Engineer: The target is a helix-turn-helix transcriptional regulator from Pseudomonadota: IEAGIVERVRAALLELIPGGLATAEDVARSLAISKRTLQRRLGEEGASFKAVLADVRERLAWHYLDRSDLPYSQIAFLLGYQDPNSFFRAFSTWTGMTPDAARTRATR

The starting design is a 75-residue minibinder: SEELRRRIERIVEEFARELREQFGGADPETIERIIEEFRRILRASPRLVGGKLYKRLMERMIELYRDELSRPPSQ

A model of the two together, with the target as the first chain:
Amino acid sequence: IEAGIVERVRAALLELIPGGLATAEDVARSLAISKRTLQRRLGEEGASFKAVLADVRERLAWHYLDRSDLPYSQIAFLLGYQDPNSFFRAFSTWTGMTPDAARTRATR
Amino acid sequence: SEELRRRIERIVEEFARELREQFGGADPETIERIIEEFRRILRASPRLVGGKLYKRLMERMIELYRDELSRPPSQ
């Protein structure tokens, strides 16, 4: 059973994002294909790179919020954001809540 | 696992050596805080231990803290 390109991109991003490698170019290099081929194959599955990246970032955000006491600025850094405010806006868009509210929801 | 903890500590020691070699004039407390931050990140995200991903994180942390690392200790 073969993984489609979306699943391969998702797996690559899980490995690359904490290292700061979150562009379509970075992922294409990791998969040994051109950026053009990557974007074409994503389109054939009805996906965009931006959408897959956002999904992976949200999953990683929940992972760090649930499993660590890392400051929110460090979580933003690990998700590849240039500054914490960009992370806060993205997280609010994904979940409807602040990272602090999300972490407080998990009981101590 | 104890094996993962040992591997993390070896990687942390590598980072510590690089910071002290590159930024020997930096405030020792700044260096220690950055090392501890790196350790916490590796423990929170063990995926970084495999391959070369932790080296990319080292580079990113040096760039993030370059101004602080370039500042001599007070006095």

How does it sit?

Analyst: Every structure and outcome here is computed by a prediction model, with no binding measured. On binder helix 2, E37, I41 and A44 meet target Q74, L78 and L70. The following loop reaches target L14, P18 and Y64, while helix 3 lies across target F77 and the stretch from E15 to L21.

Engineer: Binder R56 rests against target G19 and L21. With R56V, is binding tightened or loosened?

Analyst: Loosened, by the look of the prediction. No reliable pose emerges; perhaps valine is too short, or suits the helix poorly. The starting design remains the template, meaning the best so far, on which each candidate is built.

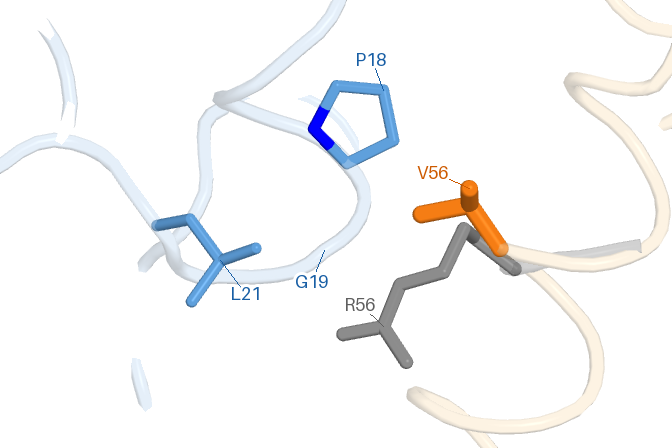
R56V near target P18, G19 and L21, with the old side chain gray, the new one orange and target residues blue. In every panel, a dashed line is a polar contact in that particular model; the discussion ignores those that don't recur across predictions.

Engineer: Binder E37 hydrogen-bonds to target Q74, and I41 touches target L78. Quick sanity check on E37D and I41V, together with R56V: gain, loss, or wash?

Analyst: A predicted loss, with no dependable placement. All three side chains shorten, but R56V loses alone, so the other two can't be judged.

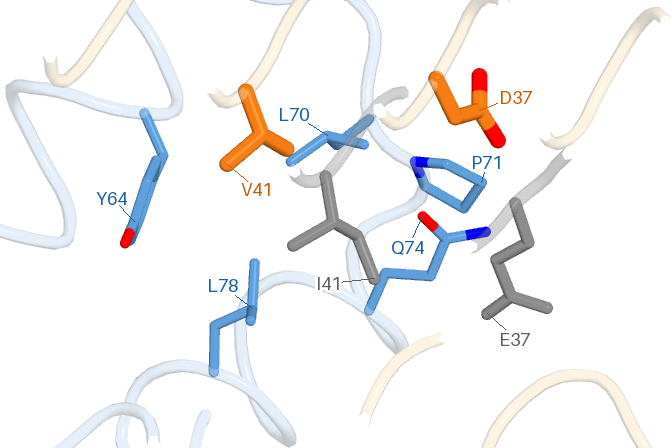
I41V and E37D with target Y64, L70, P71, Q74 and L78.

Engineer: Binder L53, in helix 3, leans on target E15. Should L53I be avoided?

Analyst: No, it boosts predicted binding and enters the template. Isoleucine only grazes target E15, L16, G19 and L21, so the contacts don't really explain the gain.

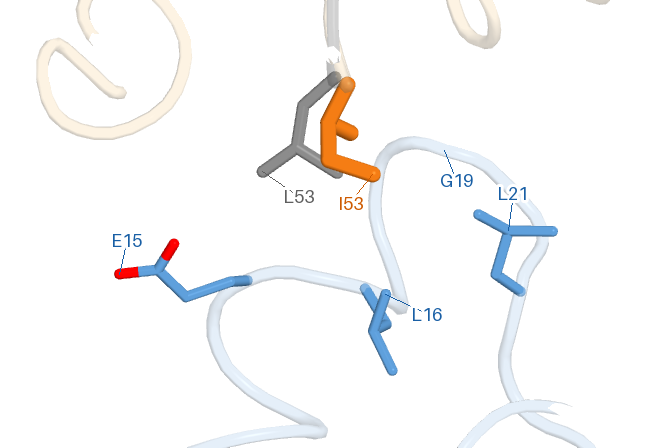
L53I beside target E15, L16, G19 and L21.

Engineer: Binder A44 touches target L70, and its backbone hydrogen-bonds to target H63. With A44E, plus I53M at that grazing position, is binding tighter or looser?

Analyst: Much looser, the model suggests, and it finds no convincing pose. A charged glutamate may fit badly against the target's leucine, though neither change is isolated.

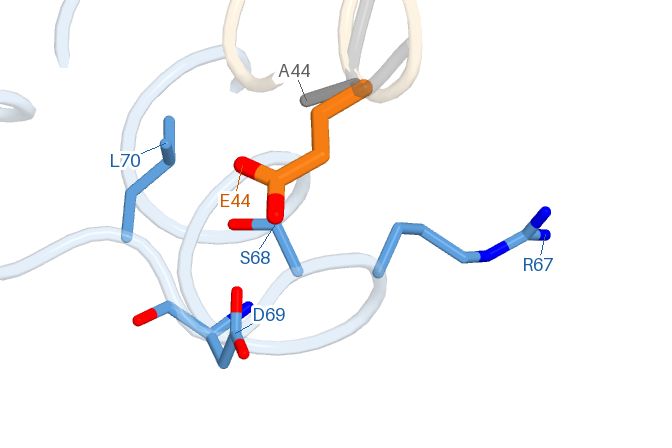
A44E overlaid on the earlier pose, with target R67, S68, D69 and L70.

Engineer: Binder R60 hydrogen-bonds to the backbone of target P18 and F77 and lies over G19 and G20. Is R60M a gain, loss, or wash?

Analyst: A large predicted loss, leaving the pose uncertain. Methionine keeps a long chain but cannot donate hydrogen bonds to backbone carbonyls, which probably anchor helix 3.

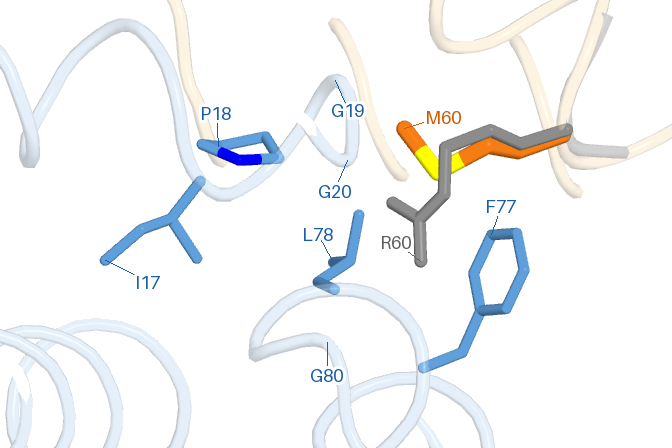
R60M overlaid on the earlier pose, among target P18, G19, G20 and F77.

Engineer: Binder I41 sits on target L78, and binder M61 on target F77. Should I41M with M61L be avoided?

Analyst: No, modelled binding improves, and both are kept. M41 spans target Q74, F77 and L78, while L61 stays on F77. Binder R40 picks up target P71 and binder L57 adds L78, though E37 loses its hydrogen bond. Methionine's reach plausibly fills this hydrophobic patch better, but the credit belongs to the pair.

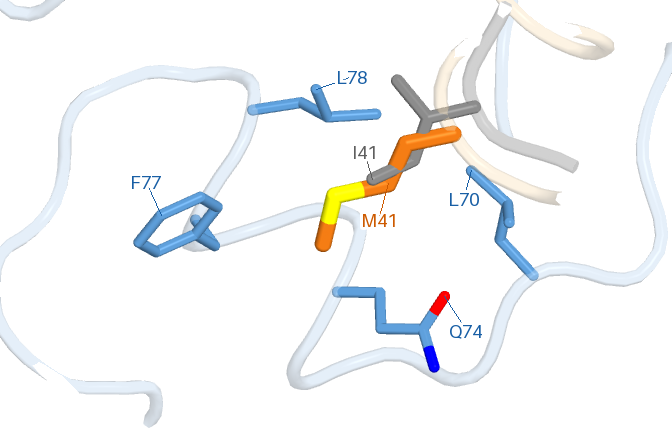
I41M with target L70, Q74, F77 and L78.

Engineer: Binder L64 touches target F77, while binder Q22 and S70 make no lasting contact. Do Q22R, L64Y and S70R tighten or loosen binding?

Analyst: They tighten it, going by the prediction, and all three join the template. The tyrosine stays against F77, and neither arginine settles on the target. Aromatic packing could help, as could the altered surface charge.

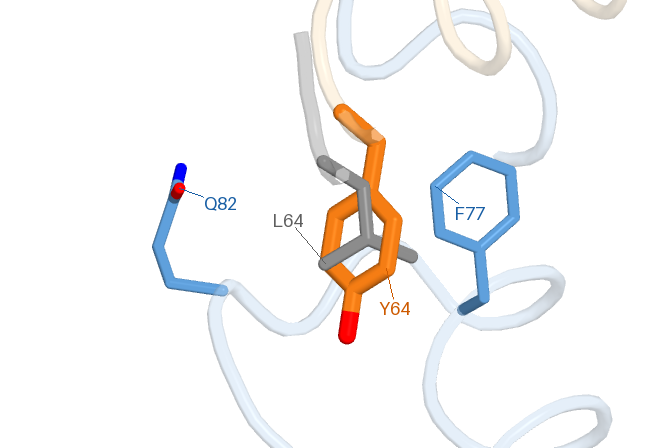
L64Y beside target F77 and Q82.

Engineer: Binder I34 in helix 2 and Y54 in helix 3 have no regular target partner. Quick check on I34V with Y54P: gain, loss, or wash?

Analyst: A heavy computed loss, without a trustworthy pose. I suspect proline, which lacks the backbone hydrogen that helices use, although both changes arrive together.

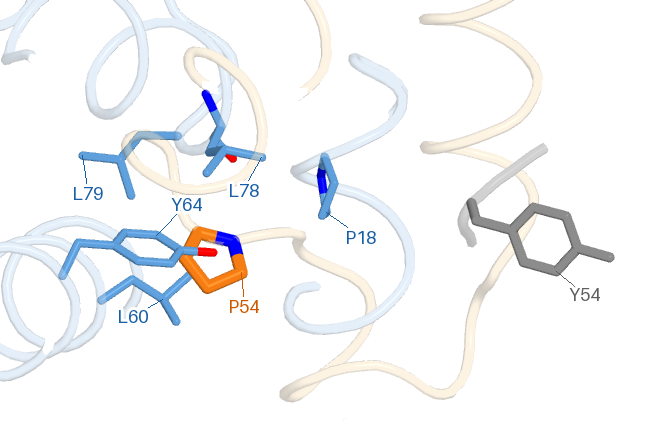
Y54P overlaid on the earlier pose, with target P18, L60, Y64, L78 and L79.

Engineer: Binder G50 in the loop and I62 and E63 in helix 3 also lack stable contacts. Should G50S, I62M and E63R be avoided?

Analyst: Not necessarily; together they're predicted to be about neutral, so the template stands. R63 brushes target G19 and binder R60 adds target G80, apparently too little to matter.

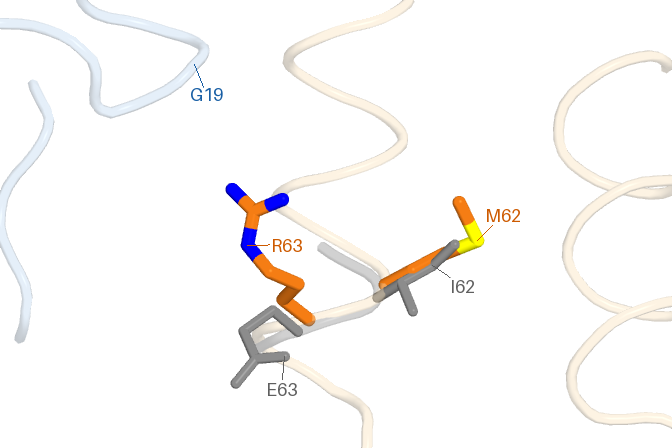
E63R and I62M with target G19.

Engineer: Binder E37 rests on target Q74. In the loop, R47 touches target L14 and hydrogen-bonds to its backbone. With E37Q and R47Y, is binding tightened or loosened?

Analyst: Tightened in the model, and both carry forward. Q37 stays on Q74, while Y47 keeps the backbone bond and covers target L14, P18 and L60. Binder S45 gains a hydrogen bond to target H63, and binder L48 reaches target L78. A ring likely suits that nonpolar patch better than a charged group.

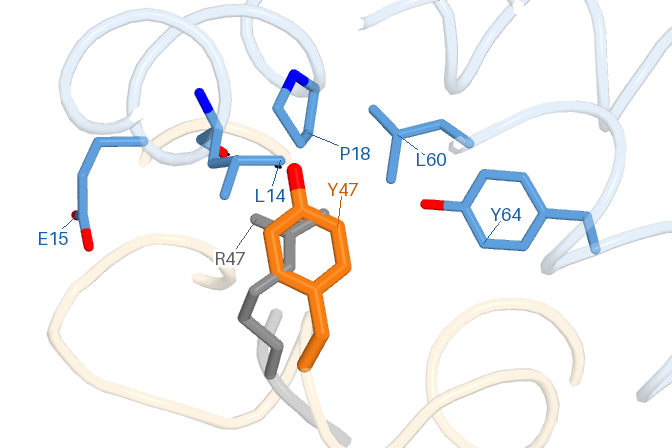
R47Y among target L14, E15, P18, L60 and Y64.

Engineer: Then take that ring off the patch with Y47R alone: gain, loss, or wash?

Analyst: A predicted loss. Arginine touches only target L14, without the hydrogen bond, and the new S45 and L48 contacts vanish. Since Q37 is still present, this isolates a benefit from the tyrosine.

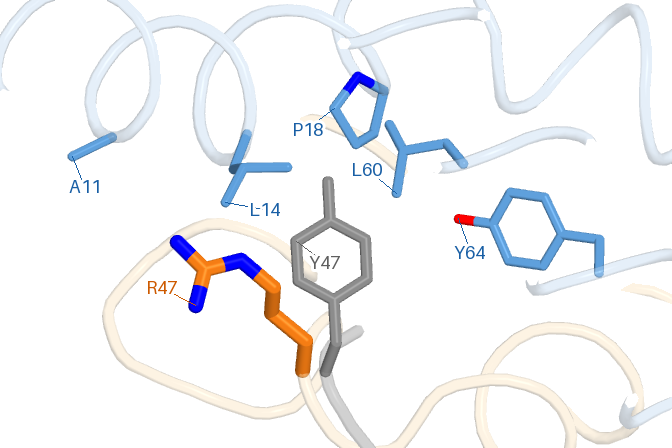
Y47R with target A11, L14, P18, L60 and Y64.

Engineer: Binder Y54 holds no persistent target contact. Should Y54P on its own be avoided?

Analyst: Yes, expected binding drops sharply, and no clear pose remains. Proline may distort helix 3, or the binder's fold may need the tyrosine.

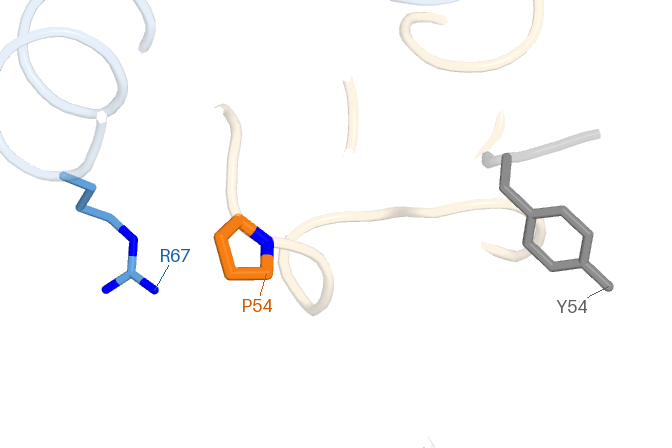
Y54P overlaid on the earlier pose, with target R67.

Engineer: Binder M41 spans target Q74, F77 and L78, S45 bonds to target H63, and I53 now touches target E15 and P18. With M41I, S45D and I53V, tighter or looser?

Analyst: Far looser, as modelled. I41 retains only L78, D45 bonds to target Y64 instead, and V53 just skims the surface. Binder Y47 also lets go of target L14 and L60. Thinner hydrophobic packing is a likely cause, though no single change can be blamed.

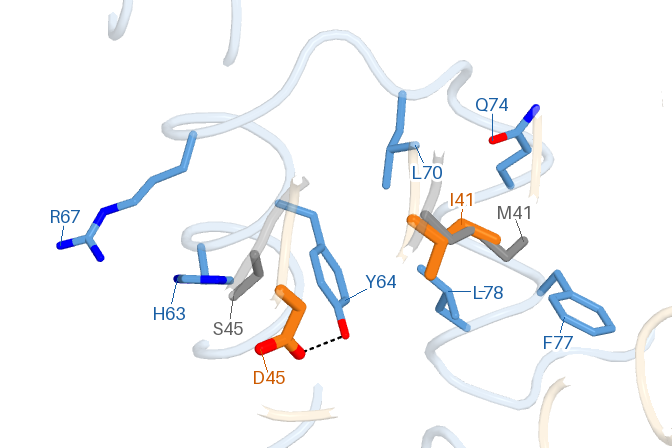
M41I and S45D with target H63, Y64, Q74, F77 and L78.

Engineer: Binder E29, in helix 2, has no firm target contact, like Y54. Quick check on E29A with Y54P: gain, loss, or wash?

Analyst: A large predicted loss, with the placement unresolved. Y54P does that alone, so this says little about E29A.

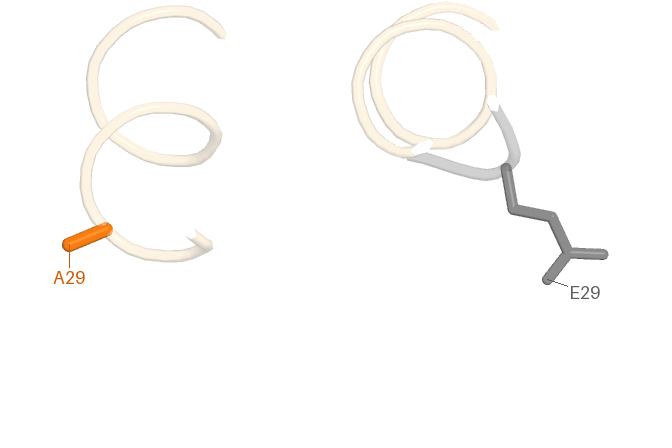
E29A overlaid on the earlier pose, with no target residue close enough to draw.

Engineer: Binder Y47 covers target L14, P18 and L60, while D67 in helix 3 has no consistent partner. Should Y47R with D67G be avoided?

Analyst: Yes, computed binding falls steeply. R47 keeps L14 and forms a salt bridge with target E15, but gives up P18 and L60, and binder S45 shifts from target H63 to Y64. The drop exceeds that of Y47R alone, possibly because glycine weakens the helix.

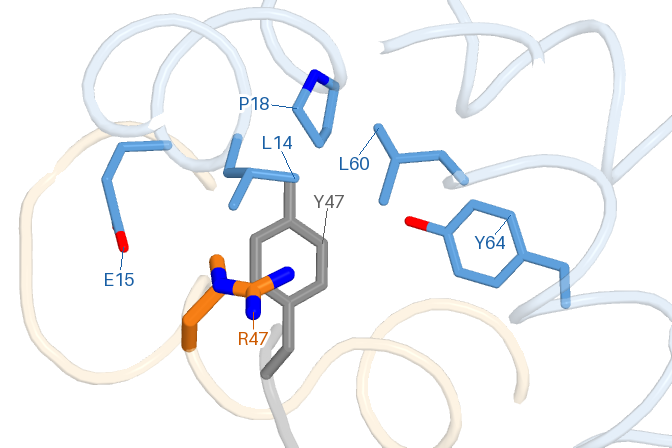
Y47R near target L14, E15, P18, L60 and Y64.

Engineer: Binder I34 doesn't steadily engage the target. With I34V alone, is binding tightened or loosened?

Analyst: Seemingly neither, in the prediction, and the template keeps isoleucine. Valine makes no lasting contact either. That points to proline as the problem in their earlier pairing.

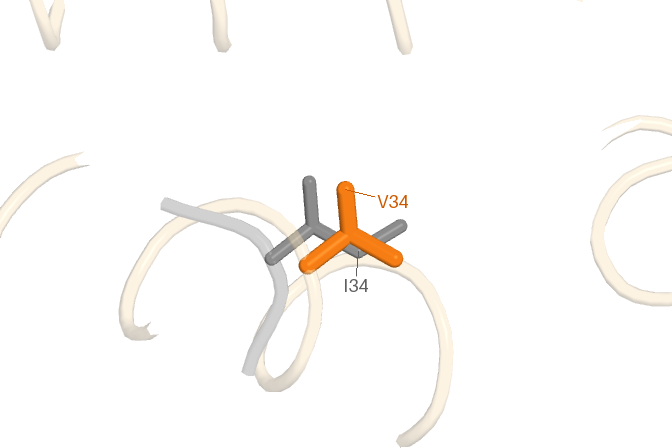
I34V, with no target residue near enough to draw.

Engineer: Binder M41 lies against target Q74, F77 and L78. M41I alone: gain, loss, or wash?

Analyst: A large modelled loss. Isoleucine keeps Q74 and L78 but misses F77. Binder R40 and A44 lose target P71 and L70, and hydrogen bonds rearrange around target H63 and Y64. The longer, unbranched methionine seems to seat helix 2 better.

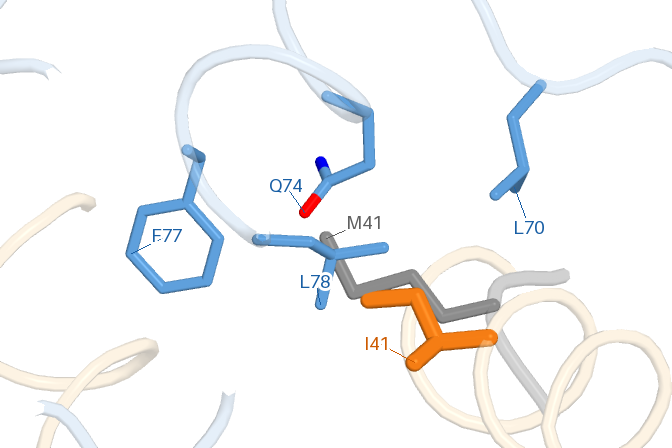
M41I with target L70, Q74, F77 and L78.

Engineer: Which candidate comes out best overall?

Analyst: The one carrying Q22R, E37Q, I41M, R47Y, L53I, M61L, L64Y and S70R. It is predicted to bind far better than the start, with a confidently modelled interface: SEELRRRIERIVEEFARELRERFGGADPETIERIIEQFRRMLRASPYLVGGKIYKRLMERLIEYYRDELRRPPSQ

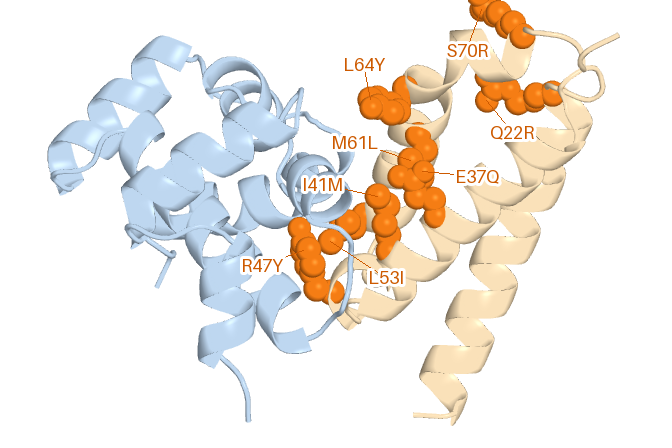
The final complex, with the target pale blue, the binder pale orange and side chains that differ from the start as orange spheres.

Engineer: So what does this target want from a binder?

Analyst: The predictions favor a long, flexible hydrophobic side chain at binder position 41 for target F77 and L78, tyrosine at 47 for target L14, P18 and L60, and arginine at 60 to hydrogen-bond with the target's backbone. They prefer isoleucine to leucine at 53, and arginine to valine at 56, which ends up in a salt bridge with target E15.

Binder L57, L61 and Y64 surround target F77, R40 pairs with target D69, and S45 bonds to target H63, though their separate contributions are unresolved. The predictions argue against proline at 54, isoleucine at 41, arginine at 47 and methionine at 60. Glutamate at 44 and glycine at 67 also look risky, but appear only alongside other changes.